Student: How does a binder grip a site where valines and prolines lie among charged side chains? It needs nonpolar contact without burying a charge unpartnered.

The target is a bacterial IclR family transcriptional regulator: MRSTERDDRVSMIGRVDAVLGALGSRAETLGISEIARRTGIPKASTSRIVAELVEHGYLERTDAGVGLGLRLFELGGRAARPLDLRRLALVHMADLRGATGQTVHLAVLEGTEVVYIEILRSRSTPPLPSRVGGRVPAYATGVGKALLADLPPERLEAHLPERLVPVGPRTVTDRELLVRELAGIRERRISYEREESAPDVGCAAVAIRGEDGEPIAAISVSVHLGSADLAALGIAVATAANAIAREAAKARYRGAGGSARRRRQAR

The starting binder is a nanobody, numbered sequentially along its chain: DVQLVESGGGVVQPGGSLRLSCVASGYTLISSSMGWYRQAPGKEREKVAHIYLRGGTDYADSAKGRFTISRDESKNTVYLQMNSLRPEDTAAYYCRAERYRSGEDYWGQGTLVTVSS

Predicted starting complex, target first:
Amino acid sequence: MRSTERDDRVSMIGRVDAVLGALGSRAETLGISEIARRTGIPKASTSRIVAELVEHGYLERTDAGVGLGLRLFELGGRAARPLDLRRLALVHMADLRGATGQTVHLAVLEGTEVVYIEILRSRSTPPLPSRVGGRVPAYATGVGKALLADLPPERLEAHLPERLVPVGPRTVTDRELLVRELAGIRERRISYEREESAPDVGCAAVAIRGEDGEPIAAISVSVHLGSADLAALGIAVATAANAIAREAAKARYRGAGGSARRRRQAR
Amino acid sequence: DVQLVESGGGVVQPGGSLRLSCVASGYTLISSSMGWYRQAPGKEREKVAHIYLRGGTDYADSAKGRFTISRDESKNTVYLQMNSLRPEDTAAYYCRAERYRSGEDYWGQGTLVTVSS
């Protein structure tokens, strides 16, 4: 009997990544069979991978199943880019929440999504499903549209999925209409969103620009739709975004990609 | 490979209830928009219910008040609770997933619901 050759296109690191990714929501636990089903990895291989990840602390076993382990928290705590950005922005986010009474988000663009780096919640804003480390399609959020609008036009397509799937009841799903909206945001500098990522939510957002003129993050306030004047909130958000941009310039903070490569302008 | 598998269909009397399930494999539901569709013999496929990423639901007029779509992320499953069933609800019911990141569109093979005495 001859053994079958393994598929060389599936690396062990790729399998580990798939297993970790299957545990998508915070505090989620899954059984081995469910992890195998979600990943498409055979159950025996899944069991061995999970056992090894538990041994190294990336996963942990509980009575309810397998969950993400403390080692990931430790490693995340050493990731410089999100921590530096959060530290630079935190005081200004607190001031914005104090001034507006509303929940404040800080997010970065990653692929076709935004990742929330920090959230300062307010009792005046109804509970929102956003969480630190959570992801939402960029085209369907105020912070995402602010970031997309500030990209050089030739780079926009790399940050949009092939088809714009509805994320909320008012998501802009017509690509041509979205591009026209982004052009408007670029001109006025403030992104508005009404029920595009969730029902009954309004948002005003502004991109924080780095020294090279490209967006490094976006900051926003979120409200119950109709409970506040979004235009007035947008002005407050822009003030906070400008303050954070000045802090980032002073700290020589670099945005997405993490490159230390110095940029030189041609003269 | 992504698969959507529906179950829970069957034969039920008018006024009865059924709970349909759609289980995803090769993929995690939290990255998709989910919906239920149905197709009666000789008719076009129609949307029945839809659930958005961050909450919010949308129902066809014919389903409103009787059907409830829900999601259990821990089980990678979307449900359709169908109450007060009528003969005109007889159809093949299909689950649909639309991935937010890529825009990819997936359909299940369907489960048959028959409402008759």
């Amino acid at each position: 009997m001859r053994s079958t050759e393994r598929d060389d296109r599936v690396s062990m690191i790729g399998r580990v990544d798939a297993v970790l990714g299957a545990l998508g929501s915070r505090a989620e636990t899954l059984g081995i069979s469910e992890i195998a089903r979600r990943t498409g990895i055979p159950k025996a291989s899944t069991s061995r991978i999970v056992a090894e990840l538990v041994e190294h602390g990336y996963l942990e076993r509980t009575d309810a199943g397998v969950g993400l382990g403390l080692r990931l928290f430790e490693l995340g705590g050493r990731a410089a880019r999100p921590l530096d950005l959060r530290r630079l922005a935190l005081v200004h986010m607190a001031d914005l929440r104090g001034a507006t009474g509303q929940t404040v988000h800080l997010a970065v663009l990653e692929g076709t999504e935004v990742v929330y780096i920090e959230i300062l919640r307010s009792r005046s804003t109804p509970p929102l499903p956003s969480r630190v480390g959570g992801r939402v399609p960029a085209y369907a959020t105020g912070v995402g549209k602010a970031l997309l609008a500030d990209l050089p036009p030739e780079r926009l397509e790399a940050h949009l999925p092939e088809r714009l799937v509805p994320v909320g009841p008012r998501t802009v799903t017509d690509r041509e209409l979205l591009v026209r909206e982004l052009a408007g945001i670029r001109e006025r500098r403030i992104s508005y969103e009404r029920e595009e990522s969730a029902p009954d939510v309004g948002c005003a957002a502004v991109a924080i620009r780095g020294e090279d003129g490209e967006p490094i993050a976006a900051i926003s306030v979120s409200v119950h739709l109709g409970s506040a004047d979004l235009a007035a909130l947008g002005i407050a958000v822009a003030t906070a975004a400008n303050a954070i941009a000045r802090e980032a310039a002073k700290a020589r903070y670099r945005g997405a990609g993490g490159s230390a490569r110095r940029r030189r302008q041609a003269r | 490979d992504v698969q959507l598998v529906e179950s829970g269909g069957g034969v039920v009397q008018p006024g009865g209830s059924l709970r349909l399930s759609c289980v995803a494999s090769g993929y995690t539901l939290i990255s998709s928009s989910m919906g239920w569709y149905r197709q009666a013999p000789g008719k076009e496929r129609e949307k029945v219910a839809h659930i958005y990423l961050r909450g919010g639901t949308d129902y066809a007029d014919s389903a409103k008040g009787r059907f409830t779509i829900s999601r259990d992320e821990s089980k990678n499953t979307v449900y359709l609770q169908m109450n007060s069933l009528r003969p005109e609800d007889t159809a093949a019911y299909y689950c649909r997933a639309e991935r937010y990141r890529s825009g990819e569109d997936y359909w299940g093979q369907g489960t048959l619901v028959t409402v008759s005495s």

Tutor: All structures and binding outcomes here are computed, not measured. The binder's CDR1 and framework meet the target's helical Arg37 and Arg38. CDR2 and CDR3 lie against the target loop running from Arg163 to Pro169.

Student: The first trial is p.Tyr52Phe + p.Arg96Lys + p.Gly103Ala. In CDR2, Tyr52 rests on target Pro166 through Pro169. In CDR3, Arg96 lies near the like-charged target Arg163, to which Gly103's backbone hydrogen-bonds. Is predicted binding tighter or looser?

Tutor: Looser, with no reliable pose. Removing a hydroxyl, shortening a cation and adding a methyl all seem mild, and their effects cannot be separated.

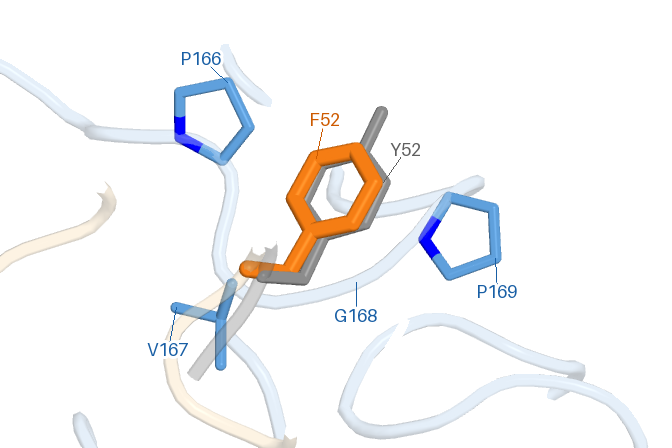
Close-up of p.Tyr52Phe by target Pro166 through Pro169, with the old side chain gray, the new orange and the target blue. Each close-up shows one of several predicted models, with close polar atoms joined by dashes; the text follows the consensus of the predictions, so the two can differ.

Student: In p.Thr28Gln + p.Gly103Val, CDR1's Thr28 grazes target Ala22 and Arg38, and Gly103 has that backbone bond. What affinity change is expected?

Tutor: A decrease, and the placement becomes uncertain. Glycine allows backbone shapes that other residues resist, which may matter at 103.

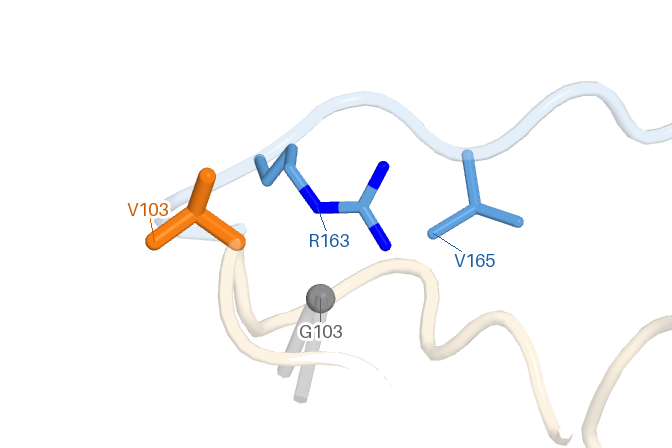
Close-up of p.Gly103Val with target Arg163 and Val165.

Student: Consider p.Gly55His + p.Ser102Asn. CDR2's Gly55 skims target Pro199, and CDR3's Ser102 skims target Pro161 through Arg163. Which way does predicted binding move?

Tutor: Downward, without a dependable pose. Such light contacts explain little, though larger residues might disturb either loop.

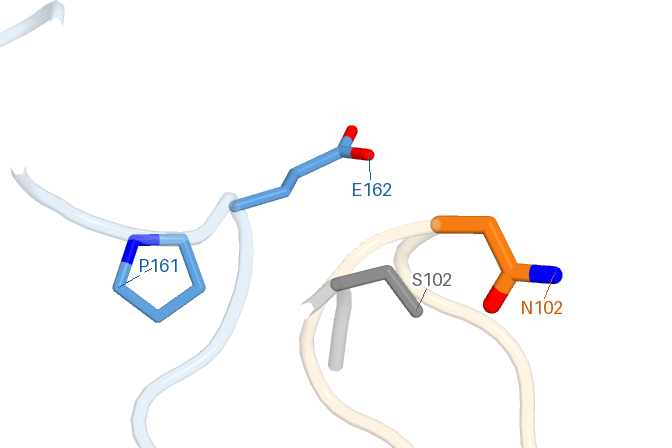
Close-up of p.Ser102Asn with target Pro161 and Glu162.

Student: Does p.Ser102His + p.Gly103Glu, at those two positions beside target Arg163, weaken or strengthen the modelled association?

Tutor: It weakens it, leaving no clear placement. Glutamate could in principle pair with that arginine, but perhaps any side chain at 103 is awkward.

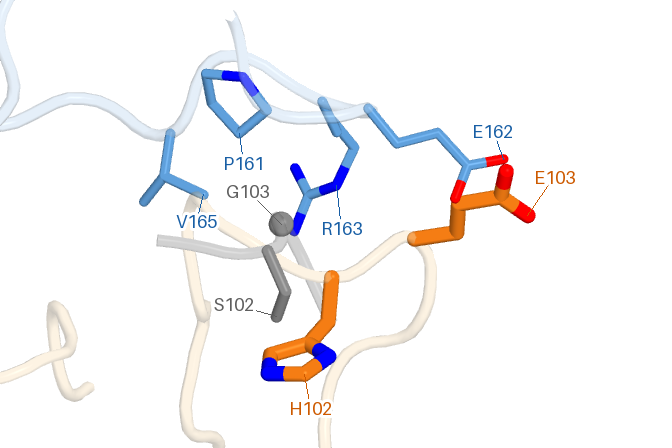
Close-up of p.Ser102His + p.Gly103Glu with target Pro161 through Arg163 and Val165.

Student: With p.Ile30Tyr + p.Gly55Ala + p.Arg99Tyr, the old residues, one per CDR, only brush target Ser25, Pro199 and Val165, respectively. Is it predicted to be tolerated?

Tutor: No, predicted affinity is lost and the pose is unresolved. The contacts do not say why, although losing Gly55 again accompanies a decline.

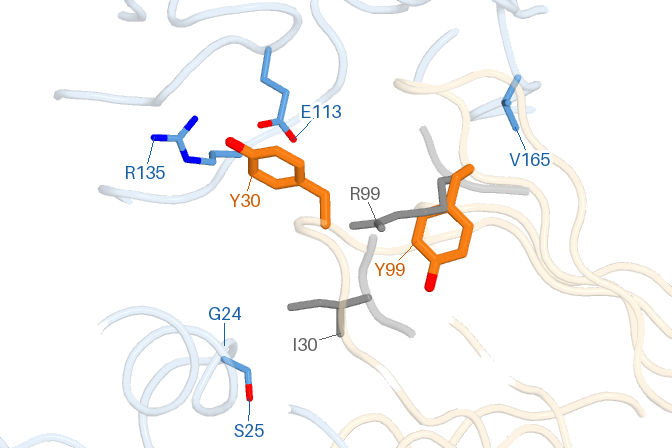
Close-up of p.Ile30Tyr + p.Arg99Tyr with target Ser25, Glu113, Arg135 and Val165.

Student: Take p.Arg54Asn + p.Arg101Leu + p.Ser102Arg. CDR2's Arg54 lies against target Pro129, Ser197 and Ala198. CDR3's Arg101 forms a salt bridge with target Glu113, near target Arg135, and Ser102 is peripheral. Tighter or looser in the prediction?

Tutor: Looser, with no trustworthy pose. Leucine cannot keep the salt bridge, and Arg102 might repel target Arg163.

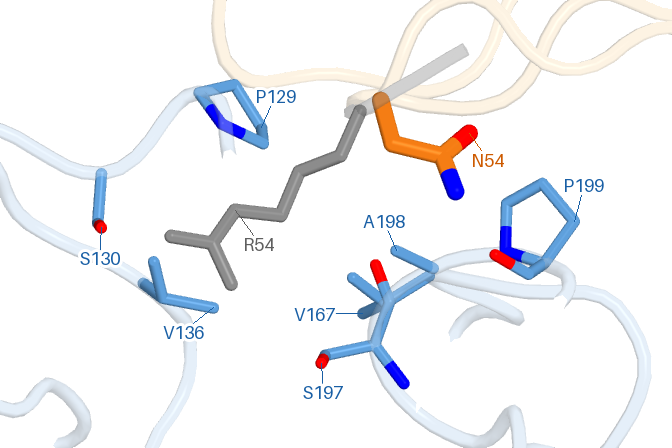
Close-up of p.Arg54Asn with target Pro129, Val136, Ser197 and Ala198.

Student: In p.Tyr100Phe + p.Arg101His, CDR3's Tyr100 sits against target Pro137, Val165 and Val167, and Arg101 pairs with target Glu113. What is the expected affinity change?

Tutor: A decrease, with the placement in doubt. Histidine is shorter and mostly neutral, so it may be a poor partner for the glutamate, but the ring changes too.

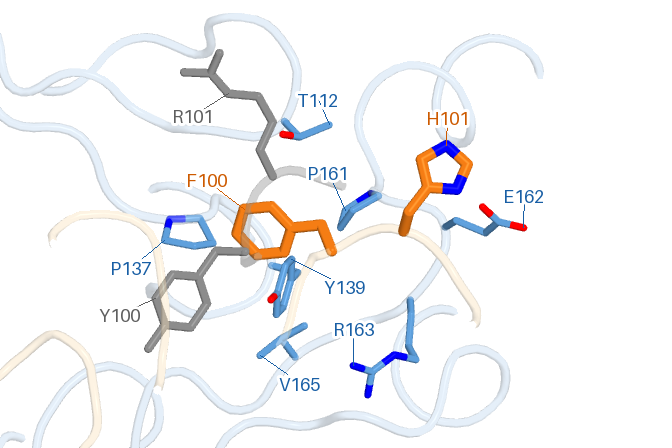
Close-up of p.Tyr100Phe + p.Arg101His with target Thr112, Pro137, Arg163 and Val165.

Student: And p.Leu53Met + p.Arg54Phe, in CDR2? Leu53 touches target Val167 and shares a backbone hydrogen bond with it, while Arg54 covers target Pro129, Ser197 and Ala198. Where does that push predicted binding?

Tutor: Upward, so this becomes the working design. Met53 keeps its predecessor's contacts and also reaches target Val136 and Pro137. Phe54 adds target Val136, and binder Ser33 gains a hydrogen bond to the backbone of target Pro166. A flexible nonpolar chain and an uncharged ring probably suit this greasy patch, though they share the credit.

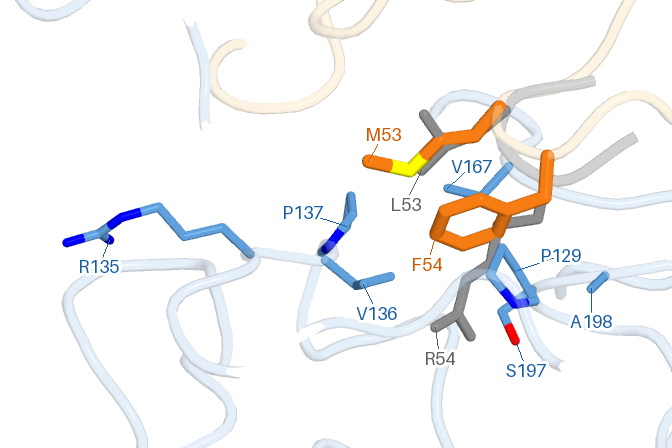
Close-up of p.Leu53Met + p.Arg54Phe with target Pro129, Val136, Pro137 and Val167.

Student: In p.Gly26Tyr + p.Met53Glu, CDR1's Gly26 bonds backbone to backbone with target Arg37, and Met53 fills that patch. Is the modelled association weaker or stronger?

Tutor: Much weaker, and no convincing pose emerges. Burying a carboxylate among valines is likely costly, and tyrosine may crowd the close approach to the helix.

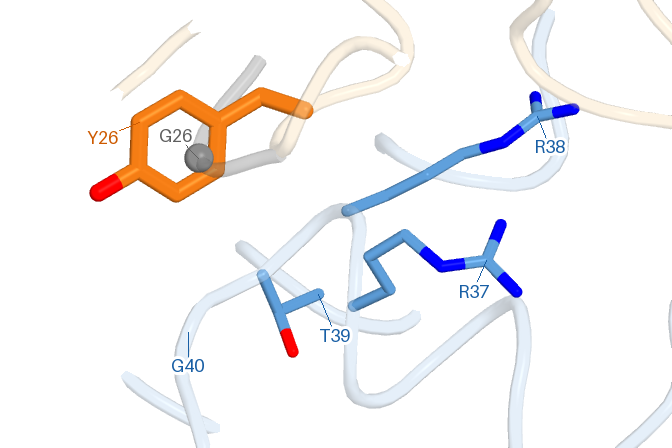
Close-up of p.Gly26Tyr with target Arg37 through Gly40.

Student: Is p.Tyr100Ile + p.Ser102Tyr expected to be tolerated? Tyr100 meets target Pro137, Val165 and Val167, while Ser102 hardly reaches the target.

Tutor: No, predicted affinity falls. Ile100 keeps those partners, and Tyr102 finds no lasting contact. Binder Phe54 gains target Val167, but Met53 loses target Val136 and Pro137, and Glu98 stops packing against target Arg163. The change in shape may unsettle neighboring side chains.

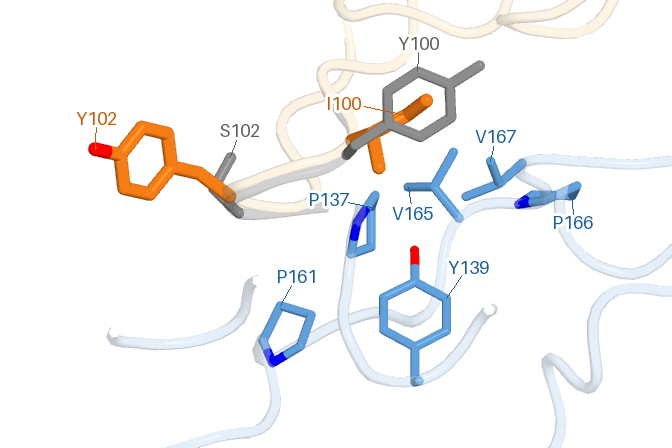
Close-up of p.Tyr100Ile + p.Ser102Tyr with target Pro137, Pro161, Val165 and Val167.

Student: Then p.Tyr27Phe + p.Thr28Asp + p.Phe54Val. CDR1's Tyr27 shares a backbone bond with target Arg38, which Thr28 grazes. Phe54 covers target Pro129, Val136, Ser197 and Ala198. Is predicted binding tighter or looser?

Tutor: Neither; it is about equal, so the working design stands. Phe27 keeps the bond, Asp28 forms a salt bridge with target Arg38, and binder Ser102 gains a backbone bond to target Glu162. Val54 retains only target Pro129 and Ala198, and Glu98 again loses packing. Gains and losses may cancel.

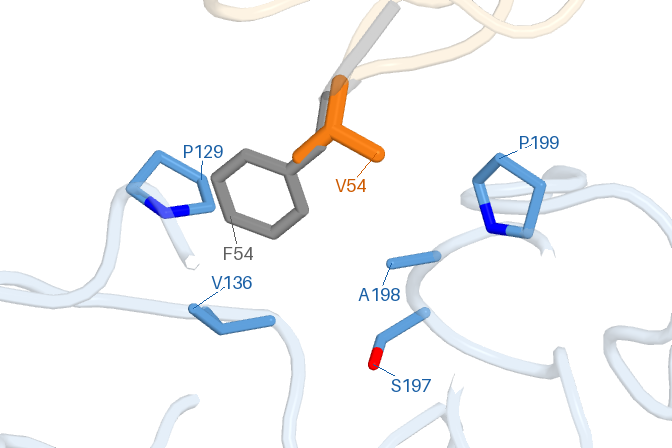
Close-up of p.Phe54Val with target Pro129, Val136, Ser197 and Ala198.

Student: What affinity change is expected from p.Tyr100Met + p.Arg101Tyr? Tyr100 has its proline and two valines, and in this working design Arg101 makes a backbone hydrogen bond to target Thr112.

Tutor: A large decrease, with no settled pose. Leucine, histidine and tyrosine at 101 all accompany declines, suggesting that arginine matters, though it never changes alone.

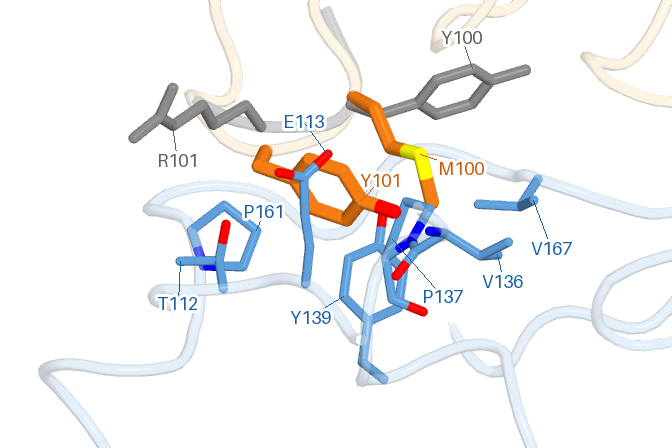
Close-up of p.Tyr100Met + p.Arg101Tyr with target Thr112, Glu113, Pro137 and Val167.

Student: In p.Met53Leu + p.Phe54Val + p.Gly56Tyr, the first two residues cover the patch around target Val136, and CDR2's Gly56 skims target Pro199. Which way does predicted binding go?

Tutor: It stays about level, and nothing is adopted. Tyr56 lies on target Gly168, Pro169 and Pro199, while binder Tyr52 loses the first two. Leu53 and Val54 cover less, and the backbone bond to target Val167 and Ser33's bond disappear. Binder Gly26 and Ser102 gain backbone bonds to target Arg38 and Glu162, respectively. It looks like an even trade.

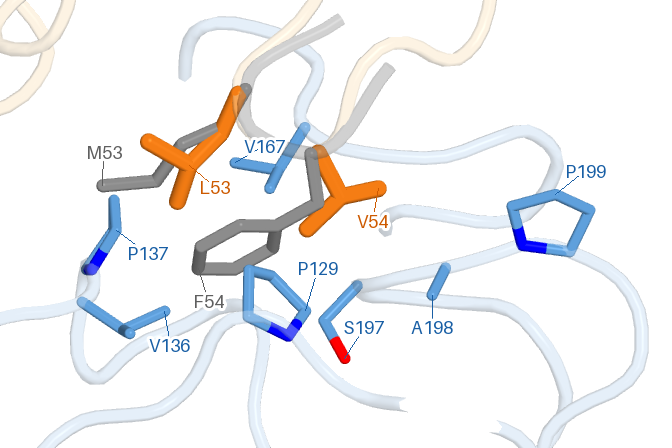
Close-up of p.Met53Leu + p.Phe54Val with target Pro129, Val136, Pro137 and Val167.

Student: Does p.Tyr27Phe + p.Ile30Ser + p.Tyr100Phe weaken or strengthen the modelled association? Tyr27 has its backbone bond to target Arg38, Ile30 now has no stable contact, and Tyr100 meets target Pro137, Val165 and Val167.

Tutor: It strengthens it, and all three are carried forward. Their contacts are unchanged, so they do not explain the gain. Phenylalanine may suit the nonpolar surroundings at 100, which points to His101 as the likelier problem when Phe100 appeared earlier, albeit in another background.

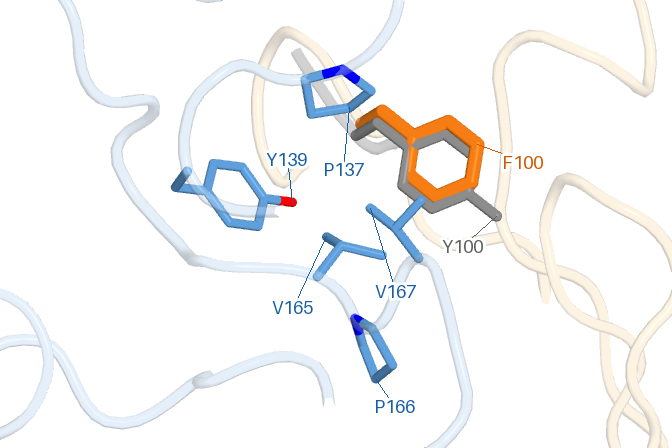
Close-up of p.Tyr100Phe with target Pro137, Tyr139, Val165 and Val167.

Student: Is p.Ser30Gly + p.Ser31Asp + p.Arg99Met predicted to be tolerated? Neither CDR1 serine touches the target steadily, while Arg99 now forms a salt bridge with target Glu5.

Tutor: Yes, and predicted affinity even improves, making this the working design. Gly30 and Asp31 have no lasting contacts, and Met99 gives up the bridge and only brushes target Val165. Contacts offer no explanation, but less positive charge might help near this arginine-rich surface.

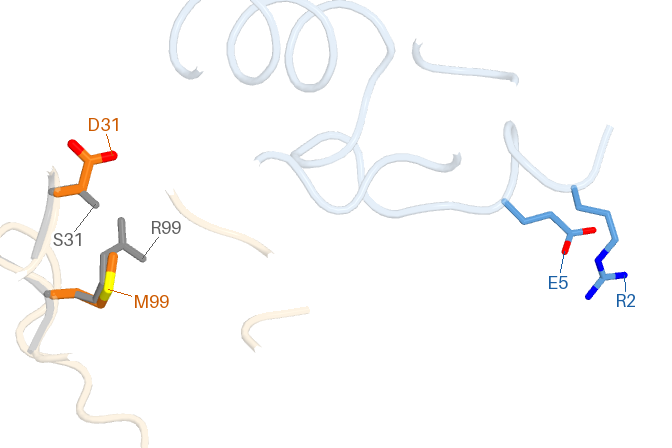
Close-up of p.Ser31Asp + p.Arg99Met with target Arg2 and Glu5.

Student: In p.Tyr52Thr + p.Met53Leu + p.Gly56Ile, Tyr52 spans target Pro166 through Pro169, Met53 holds target Val136, Pro137 and Val167, and Gly56 skims target Pro199. Tighter or looser in the prediction?

Tutor: Far looser. Thr52 touches only target Val167, hydrogen-bonding to its backbone, and Leu53 keeps only packing on that valine. Ile56 meets target Pro169 and Pro199. Binder Arg101 and Ser102 gain backbone bonds, while framework Ser74 loses its bond to target Arg38. Leu53 also appears in a level variant, so the missing ring at 52 is a likelier cause, though Ile56 may contribute.

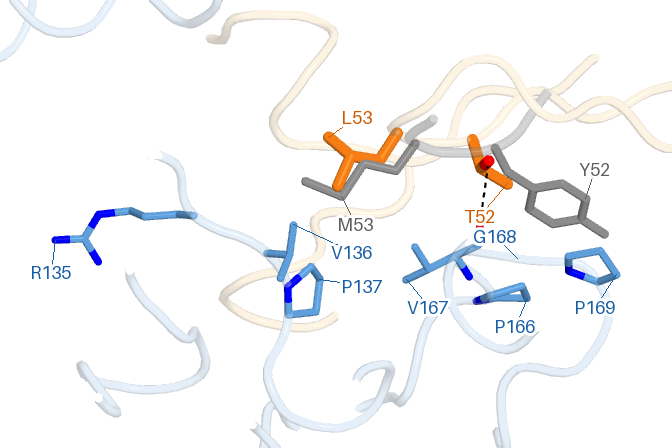
Close-up of p.Tyr52Thr + p.Met53Leu with target Val136, Pro137 and Pro166 through Pro169.

Student: Which design comes out best?

Tutor: The one carrying p.Tyr27Phe + p.Ile30Gly + p.Ser31Asp + p.Leu53Met + p.Arg54Phe + p.Arg99Met + p.Tyr100Phe. It is predicted to bind far better than the start, with moderate confidence in its interface.

Its sequence is: DVQLVESGGGVVQPGGSLRLSCVASGFTLGDSSMGWYRQAPGKEREKVAHIYMFGGTDYADSAKGRFTISRDESKNTVYLQMNSLRPEDTAAYYCRAEMFRSGEDYWGQGTLVTVSS

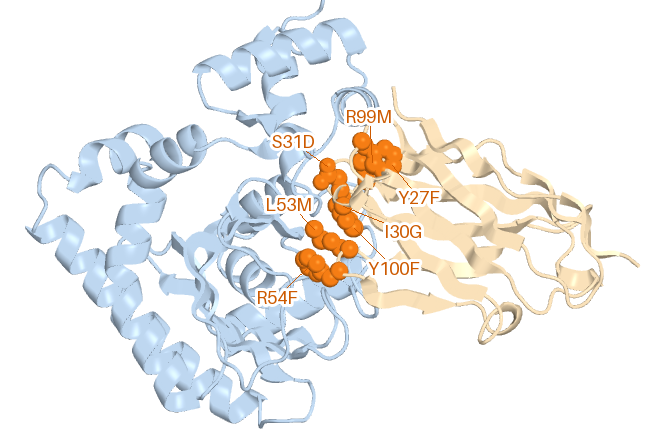
The whole final complex, target pale blue and binder pale orange, with side chains that differ from the start as orange spheres.

Student: So what does this target want?

Tutor: The predictions favor nonpolar coverage of its valines and prolines: binder Tyr52 along target Pro166 through Pro169, Met53 reaching target Val136 and Pro137, Phe54 over target Pro129, and Phe100 against target Val165 and Val167. Valine can serve at 54 alongside other changes.

Around that core, they favor keeping binder Glu98 paired with target Arg163, Arg101 with target Glu113, and framework Glu73 with target Arg26. Binder Gly26, Phe27, Glu73 and Ser74 hold target Arg37 and Arg38 through backbone hydrogen bonds.

They disfavor a charge at binder position 53, a small residue at 52, larger residues at 102, and replacing Arg101 or the glycines at 26, 55 and 103. Because every trial combines replacements, each of these preferences is an inference.